The target is a DUF4087 domain-containing protein from Pseudomonadota. Its site combines strands bearing aromatic and acidic side chains with loops rich in glycine, proline and polar residues.

Target sequence: MSRPWLLVVALGLAGAAHAGGAEPVQTRCGWWDNPSPGNAWLIDRDGAWEVAIQGGHQAEGDWPEIPARQKVRGNGSYGYGCACLRVTVNPTTRQVLKIVSAQARPLQQCRADPALGKPPG

The starting 90-residue minibinder: MPRIRVEIELVDIELADDARVVRARARIKRPDAPDADEVPVSAERRGDTIVAELEPSRPVPPGSYAPLEFDIVDSAGVRHHLRDPLALGR

Co-folded model of the target and the binder:
């Protein structure tokens, strides 16, 4: 999984419009869903926030490291867990733009949260 | 609308040779929509892959992706539930 570290710096052109105004950093907690390579979402009380789509959008920053005992496995080592992330987002596209920090949480935190629906899947 | 064919690689899952897909569900999430819409899908296992065909009723613009779900069961009744979302655009 590649991070898009090629920045707008290299092009003083229209990159300023792309870089938009500063987005506020938010804390969002919910299901961390990584069902397959290069595909990840944070699903919180407001719905699904796109972190990465293989062949598409890729948020900057590091994903949460989910320990095996805090993950419900699907195909291979993929699956879902629970996490709190500090992020910037695009609320129109529901994309995560940057992950400032990420912390895995016990699965029970998401299972017990009435604002979250059923686990991913 | 054109059908969309995708192939899903099964990774690190021990499946009996006779295990087969018994249920498939597909949705398409479009970039400017808040929610994904369900679409018809057929799927079958071929060796270590699942081949699926989606039949969207509306255009699928660049930036869309398709959440997929599969239930796979063998003759001994062992069940696996898998999810594999895919980018469809660009």
């Amino acid at each position: 999984m590649s991070r898009p570290w090629l920045l707008v710096v290299a092009l003083g052109l229209a990159g300023a419009a792309h870089a938009g105004g500063a987005e506020p950093v938010q804390t969002r907690c919910g299901w961390w869903d990584n069902p397959s390579p290069g595909n990840a979402w944070l699903i919180d009380r407001d719905g699904a926030w796109e972190v990465a789509i293989q062949g598409g959008h890729q948020a900057e920053g590091d994903w949460p490291e989910i320990p095996a005992r805090q993950k419900v496995r699907g195909n291979g080592s993929y699956g879902y867990g629970c996490a709190c992330l500090r992020v910037t987002v695009n609320p129109t596209t529901r994309q995560v733009l940057k992950i400032v920090s990420a912390q895995a949480r016990p699965l029970q935190q998401c299972r017990a949260d009435p604002a979250l629906g059923k686990p991913p899947g | 609308m054109p059908r969309i064919r995708v192939e899903i690689e099964l990774v690190d899952i021990e499946l009996a040779d006779d295990a087969r897909v018994v249920r498939a569900r597909a949705r398409i999430k479009r970039p400017d929509a808040p929610d994904a819409d369900e679409v018809p899908v057929s799927a079958e296992r071929r060796g270590d892959t699942i081949v699926a065909e989606l039949e969207p009723s509306r255009p699928v613009p660049p930036g869309s992706y398709a959440p997929l779900e599969f239930d796979i069961v063998d003759s001994a009744g062992v069940r696996h539930h898998l999810r594999d979302p895919l980018a469809l655009g660009r």

At the outset, the binder relies mostly on strand 6. Its Arg83 forms a salt bridge with target Asp33, its Asp84 hydrogen-bonds to target Ser36, and its Pro85 rests on target Asn39 and Trp41. Binder Tyr65 covers target Trp41 and Ile53, while binder Ile13 and Leu82 meet target Asn75. All structures and binding effects here are computed rather than measured, so they may be mistaken.

With V11E, the predicted association with the target seems to deteriorate. Binder Val11 sits in a loop without a consistent target contact, yet glutamate leaves the complex with no dependable arrangement. Charge may be unwelcome here, but the contacts don't say why.

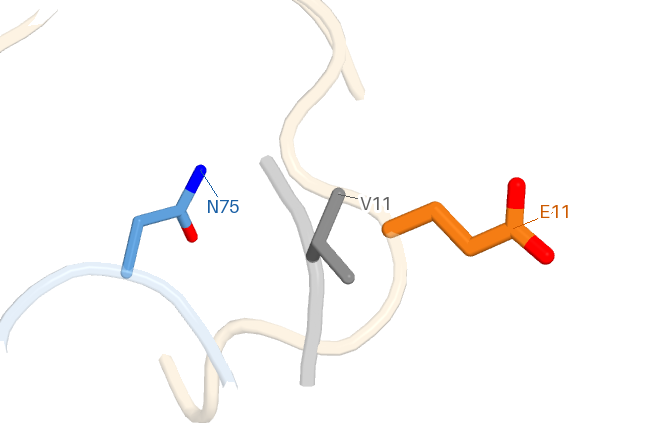
V11E overlaid on the earlier pose near Asn75, with the old side chain gray, the new one orange and target residues blue. Only one of the repeated predictions is pictured each time, with dashes for its possible hydrogen bonds; some don't hold up in repeat predictions, and the text doesn't count them.

If I had to sum up the prediction for L86I, it'd be far better. Leu86 on binder strand 6 has no lasting contact, whereas isoleucine grazes target Ile53 and Gln54, and binder His80 gains a hydrogen bond to target Asn75. Beta-branched residues favor strands, so isoleucine may steady this one. L86I is carried forward as the incumbent.

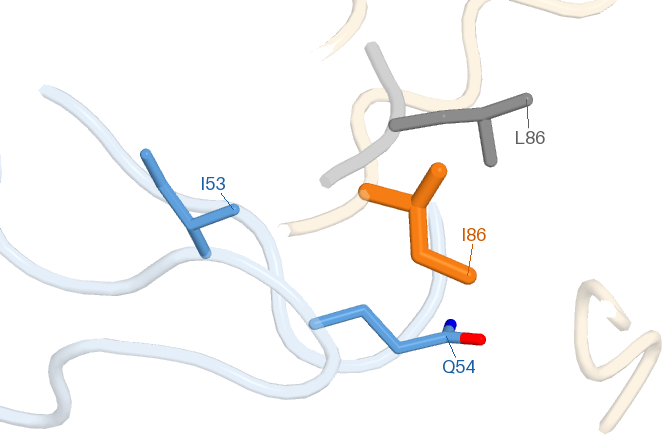
L86I beside target Ile53 and Gln54.

In this model, I8K/L15F appears to leave the binder about as good at binding as the incumbent. On binder strand 1, Lys8 turns a faint contact with target Gln54 into a hydrogen bond, while loop residue Phe15 skims target Asn75 just as leucine does. The bond from binder His80 disappears, perhaps offsetting the gain. Neither edit is kept.

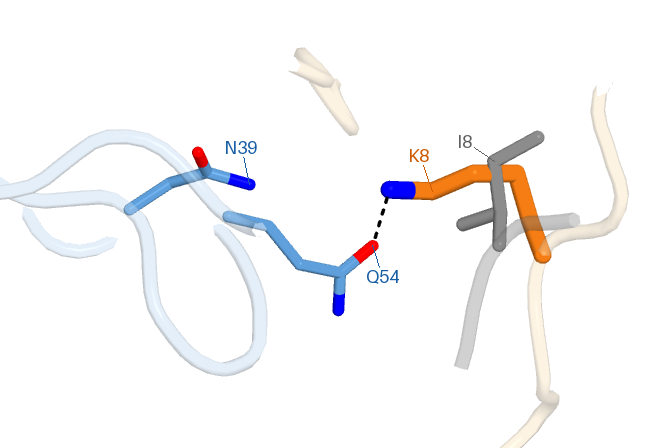
I8K with target Asn39 and Gln54.

With R83V/D84N, the modelled association deteriorates sharply. In the incumbent, Arg83 pairs with target Asp33, lies against target Pro35 and Gly121, and makes a backbone hydrogen bond to target Ser36. Binder Asp84 only brushes target Ser36, Pro37 and Asn39. The edited binder cannot be placed reliably. I suspect the lost salt bridge, though this pair doesn't separate the edits.

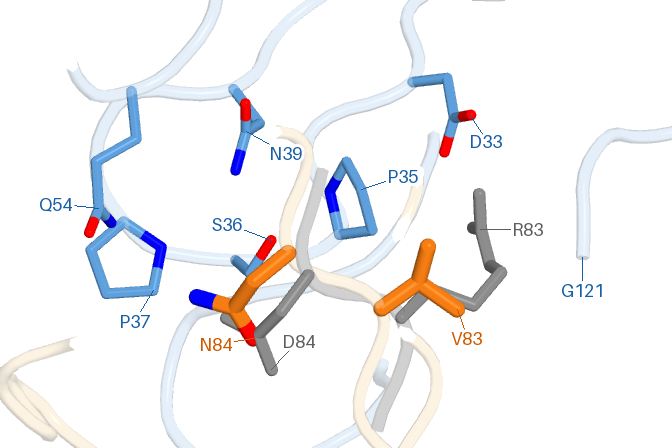
R83V/D84N overlaid on the earlier pose near target Asp33, Pro35, Ser36 and Asn39.

In a word, the prediction for P67M is neutral. Neither proline nor methionine at this spot on binder strand 5 holds a target contact. Binder Asp12 picks up a hydrogen bond to target Tyr78 without evident benefit, and the incumbent stays.

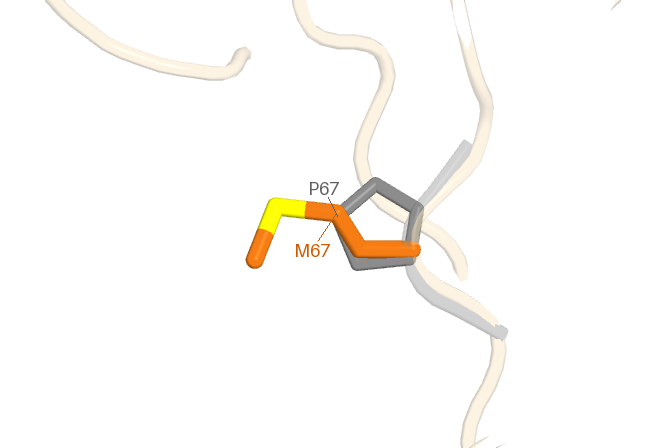
P67M, with no target residue close enough to draw.

I86N/A87Y appears to leave the modelled binder far worse at binding. Ala87 on binder strand 6 shares a backbone-to-backbone hydrogen bond with target Gln54 and nestles against target Gly55, and after the edits no convincing placement remains. Tyrosine may be too bulky, or Asn86 may support the binder's strand less well than isoleucine.

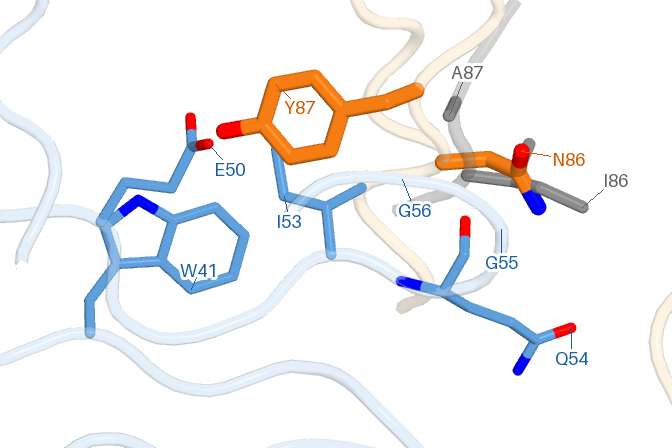
I86N/A87Y overlaid on the earlier pose near target Ile53, Gln54 and Gly55.

With V11D, the computed association seems to weaken. The incumbent's Val11 has a backbone hydrogen bond to target Tyr78, while aspartate merely grazes target Pro37 and Tyr78. Both acidic replacements fare poorly, suggesting that this loop position dislikes negative charge.

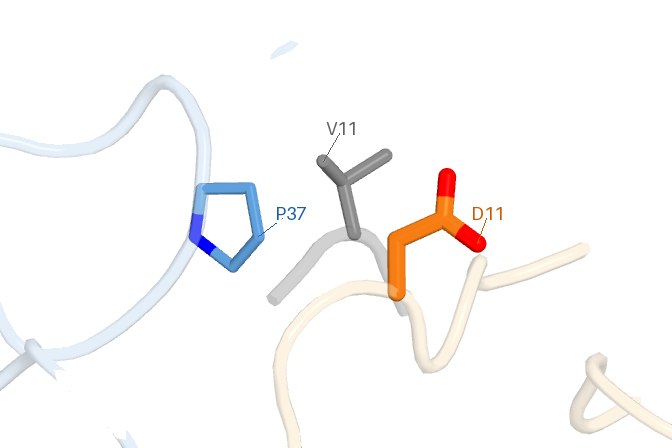
V11D beside target Pro37.

My summary of the prediction for R83E is far worse. The contacts of binder Arg83 give way to an uncertain placement. Reversing the charge would put a carboxylate opposite target Asp33, plausibly turning attraction into repulsion.

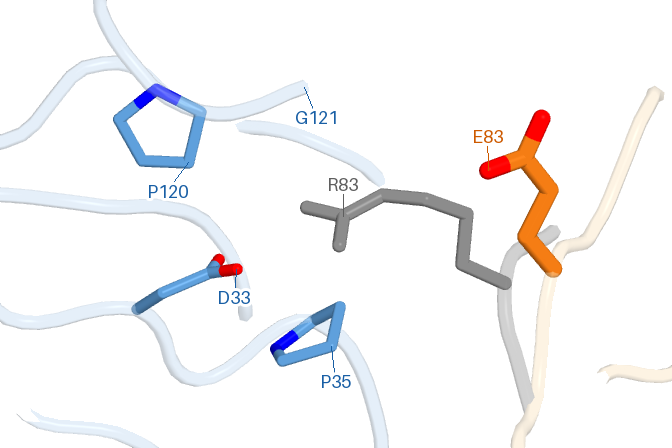
R83E with target Asp33, Pro35, Pro120 and Gly121.

In this model, P85Q appears to make the binder much poorer at binding. Glutamine keeps the backbone hydrogen bond to target Asn39 and the contact with target Trp41, but leans on target Ile53 instead of Asn39. Binder Ile86 also settles against target Gln54. The longer, polar side chain may fit awkwardly and shift strand 6.

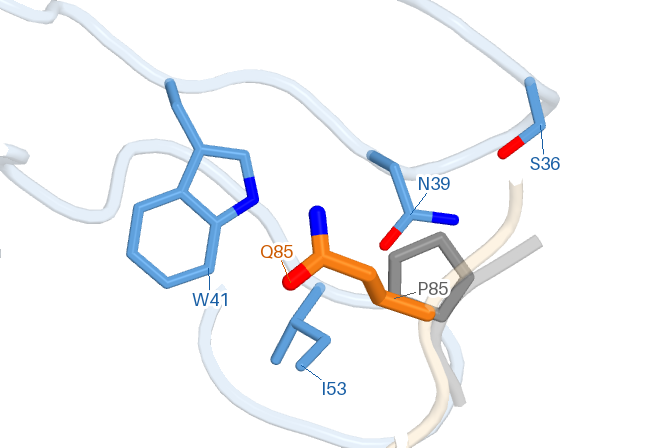
P85Q among target Ser36, Asn39, Trp41 and Ile53.

With R83S, the predicted association falls off steeply, and the binder finds no settled position. Serine would not repel target Asp33, so simply losing arginine's charge and its reach to target Pro35 and Gly121 seems enough.

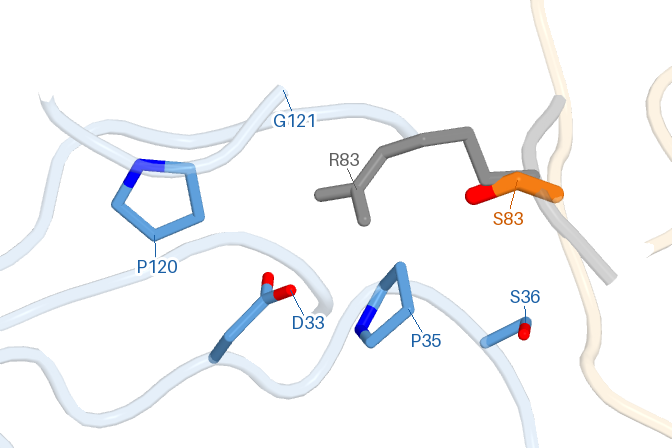
R83S overlaid on the earlier pose near target Asp33, Pro35 and Gly121.

The computed verdict on D12G/P85S is far worse. The incumbent rests its loop residue Asp12 on target Tyr78 and its Pro85 on target Asn39 and Trp41, whereas this design has no trustworthy bound geometry. Glycine could loosen the loop, and serine offers the tryptophan little nonpolar surface. Either edit could be responsible.

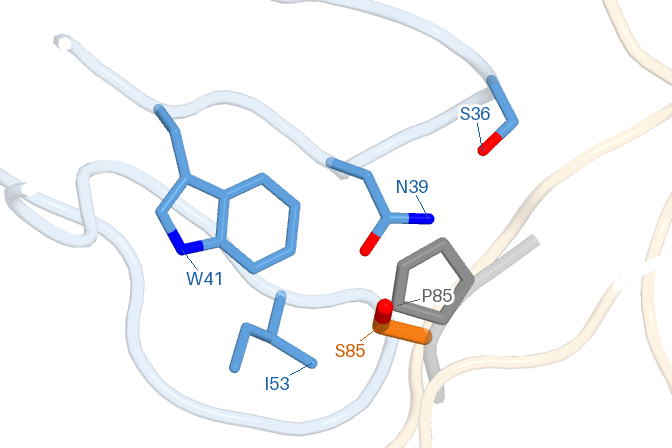
P85S overlaid on the earlier pose near target Asn39 and Trp41.

L82F/D84L appears to leave the binder worse at binding in the model. On binder strand 6, Phe82 meets target Asn75 as leucine does. Binder Leu84 stays in light contact with target Ser36 and Asn39, trading target Pro37 for Gln54, and the binder's His80 bond is lost. Added hydrophobic bulk probably suits this polar patch poorly.

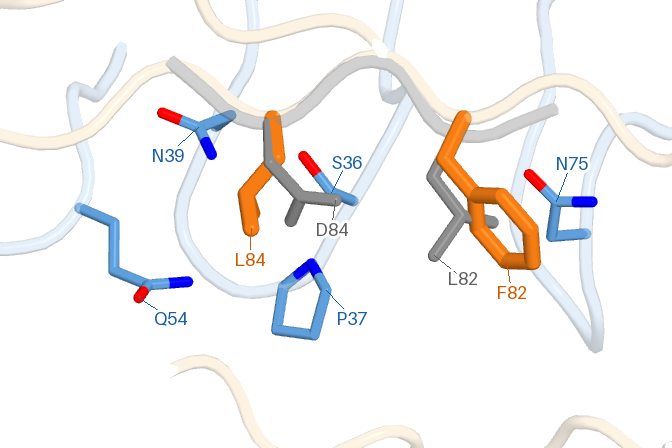
L82F/D84L with target Ser36, Asn39, Gln54 and Asn75.

With E14N, the predicted association seems to hold. This binder loop residue stays against target Gly76 but loses its backbone hydrogen bond to target Asn75, while binder Asp12 gains a backbone-to-backbone bond with target Ser77. The charge looks dispensable, and the incumbent stays.

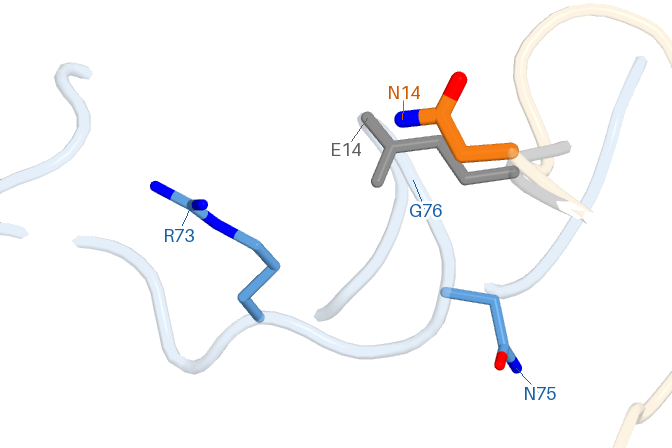
E14N near target Arg73, Asn75 and Gly76.

One word for the I86M prediction would be worse. Methionine presses on target Gln54, where isoleucine only skims target Ile53 and Gln54, so closer contact doesn't guarantee improvement. Isoleucine outranks both leucine and methionine, which fits the idea that beta branching helps.

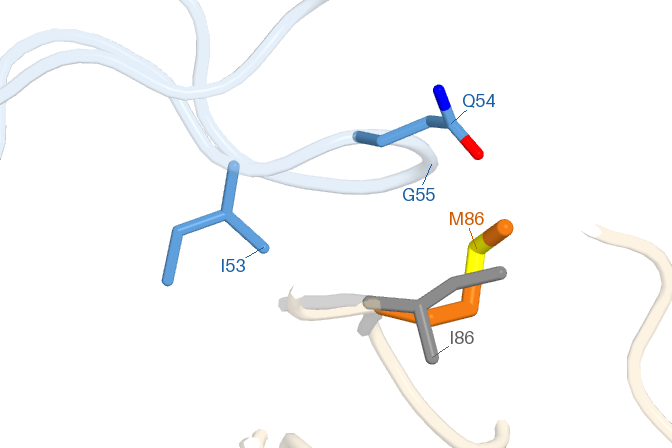
I86M beside target Ile53, Gln54 and Gly55.

In this model, D12T appears to leave the binder far less able to bind. Binder Asp12 lies against target Tyr78, but with threonine the complex is poorly defined. The loop may need aspartate's carboxylate or backbone preferences, which would also fit the D12G/P85S result.

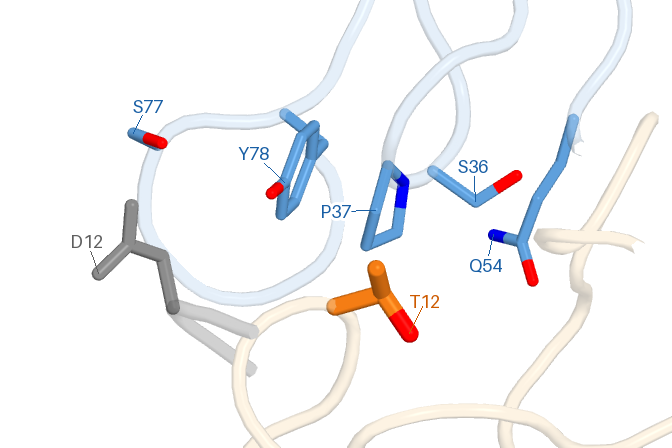
D12T overlaid on the earlier pose near target Pro37, Ser77 and Tyr78.

With R83Q, the modelled association seems to deteriorate badly, and no reliable binding mode emerges. Glutamine is fairly long and can donate hydrogen bonds, but cannot form a salt bridge with target Asp33. That again points to arginine's charge, perhaps together with its reach.

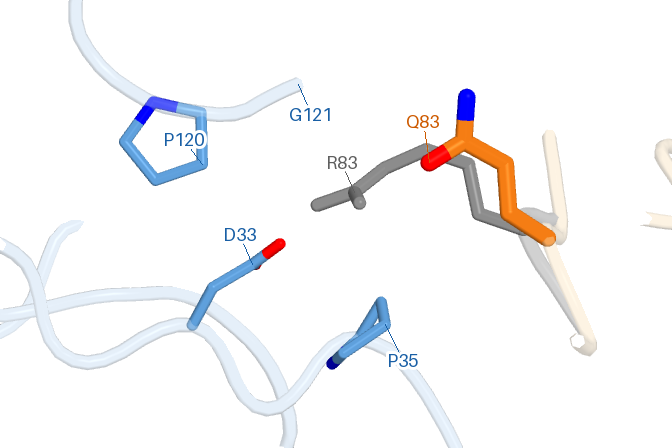
R83Q overlaid on the earlier pose near target Asp33, Pro35 and Gly121.

I'd sum up the prediction for E14D/A87R as far worse. Binder Arg87 retains alanine's contacts, adds a salt bridge to target Glu50 and reaches target Gly56. Binder Asp14 keeps the backbone bond to target Asn75 but leaves target Gly76, and binder Ile13 comes off target Asn75. The loop's losses may outweigh the gains, though the contacts don't explain so large a drop.

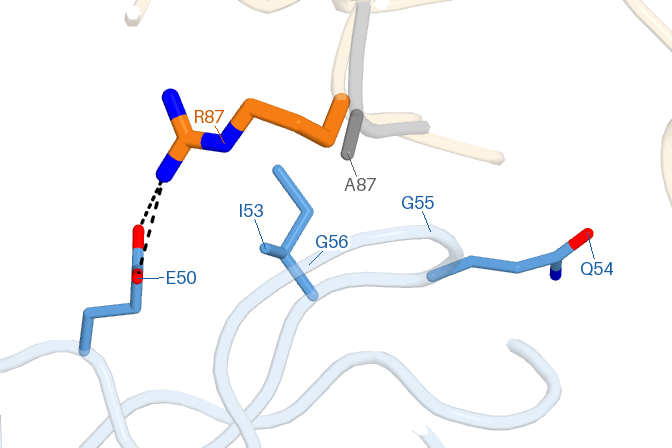
A87R with target Glu50, Gln54, Gly55 and Gly56.

In this model, P67M/P85A appears to leave the binder better at binding the target. Binder Met67 now grazes target Trp41. Binder Ala85 preserves proline's contacts with target Asn39 and Trp41 and adds a backbone hydrogen bond to target Gln54, plausibly through the amide hydrogen that proline lacks. Binder Asp12, Tyr65 and Asp84 gain hydrogen bonds to target Tyr78, Trp41 and Gln54, respectively, while the binder's His80 bond goes. Since P67M alone is neutral, P85A is the likelier contributor, though the two may cooperate. Both edits are kept.

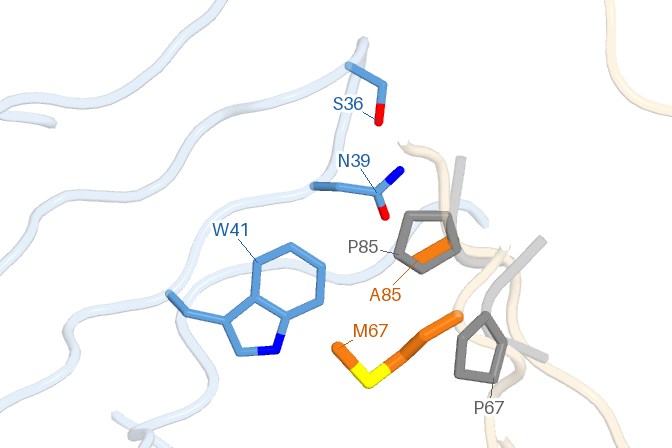
P67M/P85A with target Ser36, Asn39 and Trp41.

The best design overall is P67M/P85A/L86I, with a confidently modelled interface and far better predicted binding than the start: MPRIRVEIELVDIELADDARVVRARARIKRPDAPDADEVPVSAERRGDTIVAELEPSRPVPPGSYAMLEFDIVDSAGVRHHLRDAIALGR

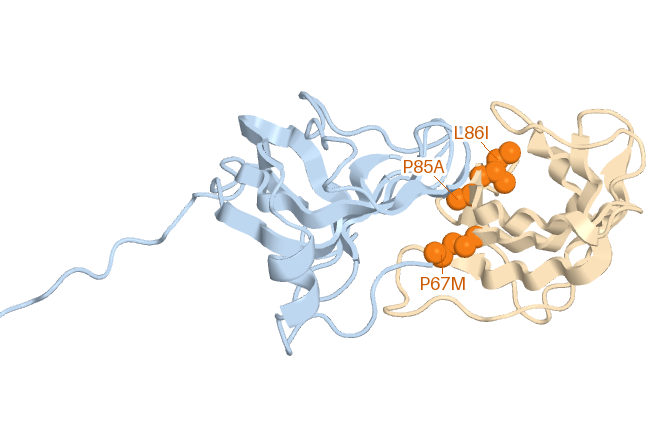
The whole final complex, with the target pale blue, the binder pale orange and the side chains changed by P67M/P85A/L86I as orange spheres.

For this target, the predictions favor an interface carried by binder strand 6. They want arginine at 83 facing target Asp33, a polar residue such as aspartate at 84, compact alanine at 85 against target Asn39 and Trp41, and isoleucine at 86. Alanine is the safest choice at 87 beside target Gly55, although larger residues appear only in paired edits. Around that strand, they favor keeping binder Tyr65 on target Trp41, and binder Val11, Asp12 and Ile13 on target Pro37, Tyr78 and Asn75, respectively.

On the binder, they argue against replacing Arg83 or Asp12, putting an acid at 11, or placing a long polar side chain at 85. An extra contact, even a salt bridge, does not by itself promise better predicted binding.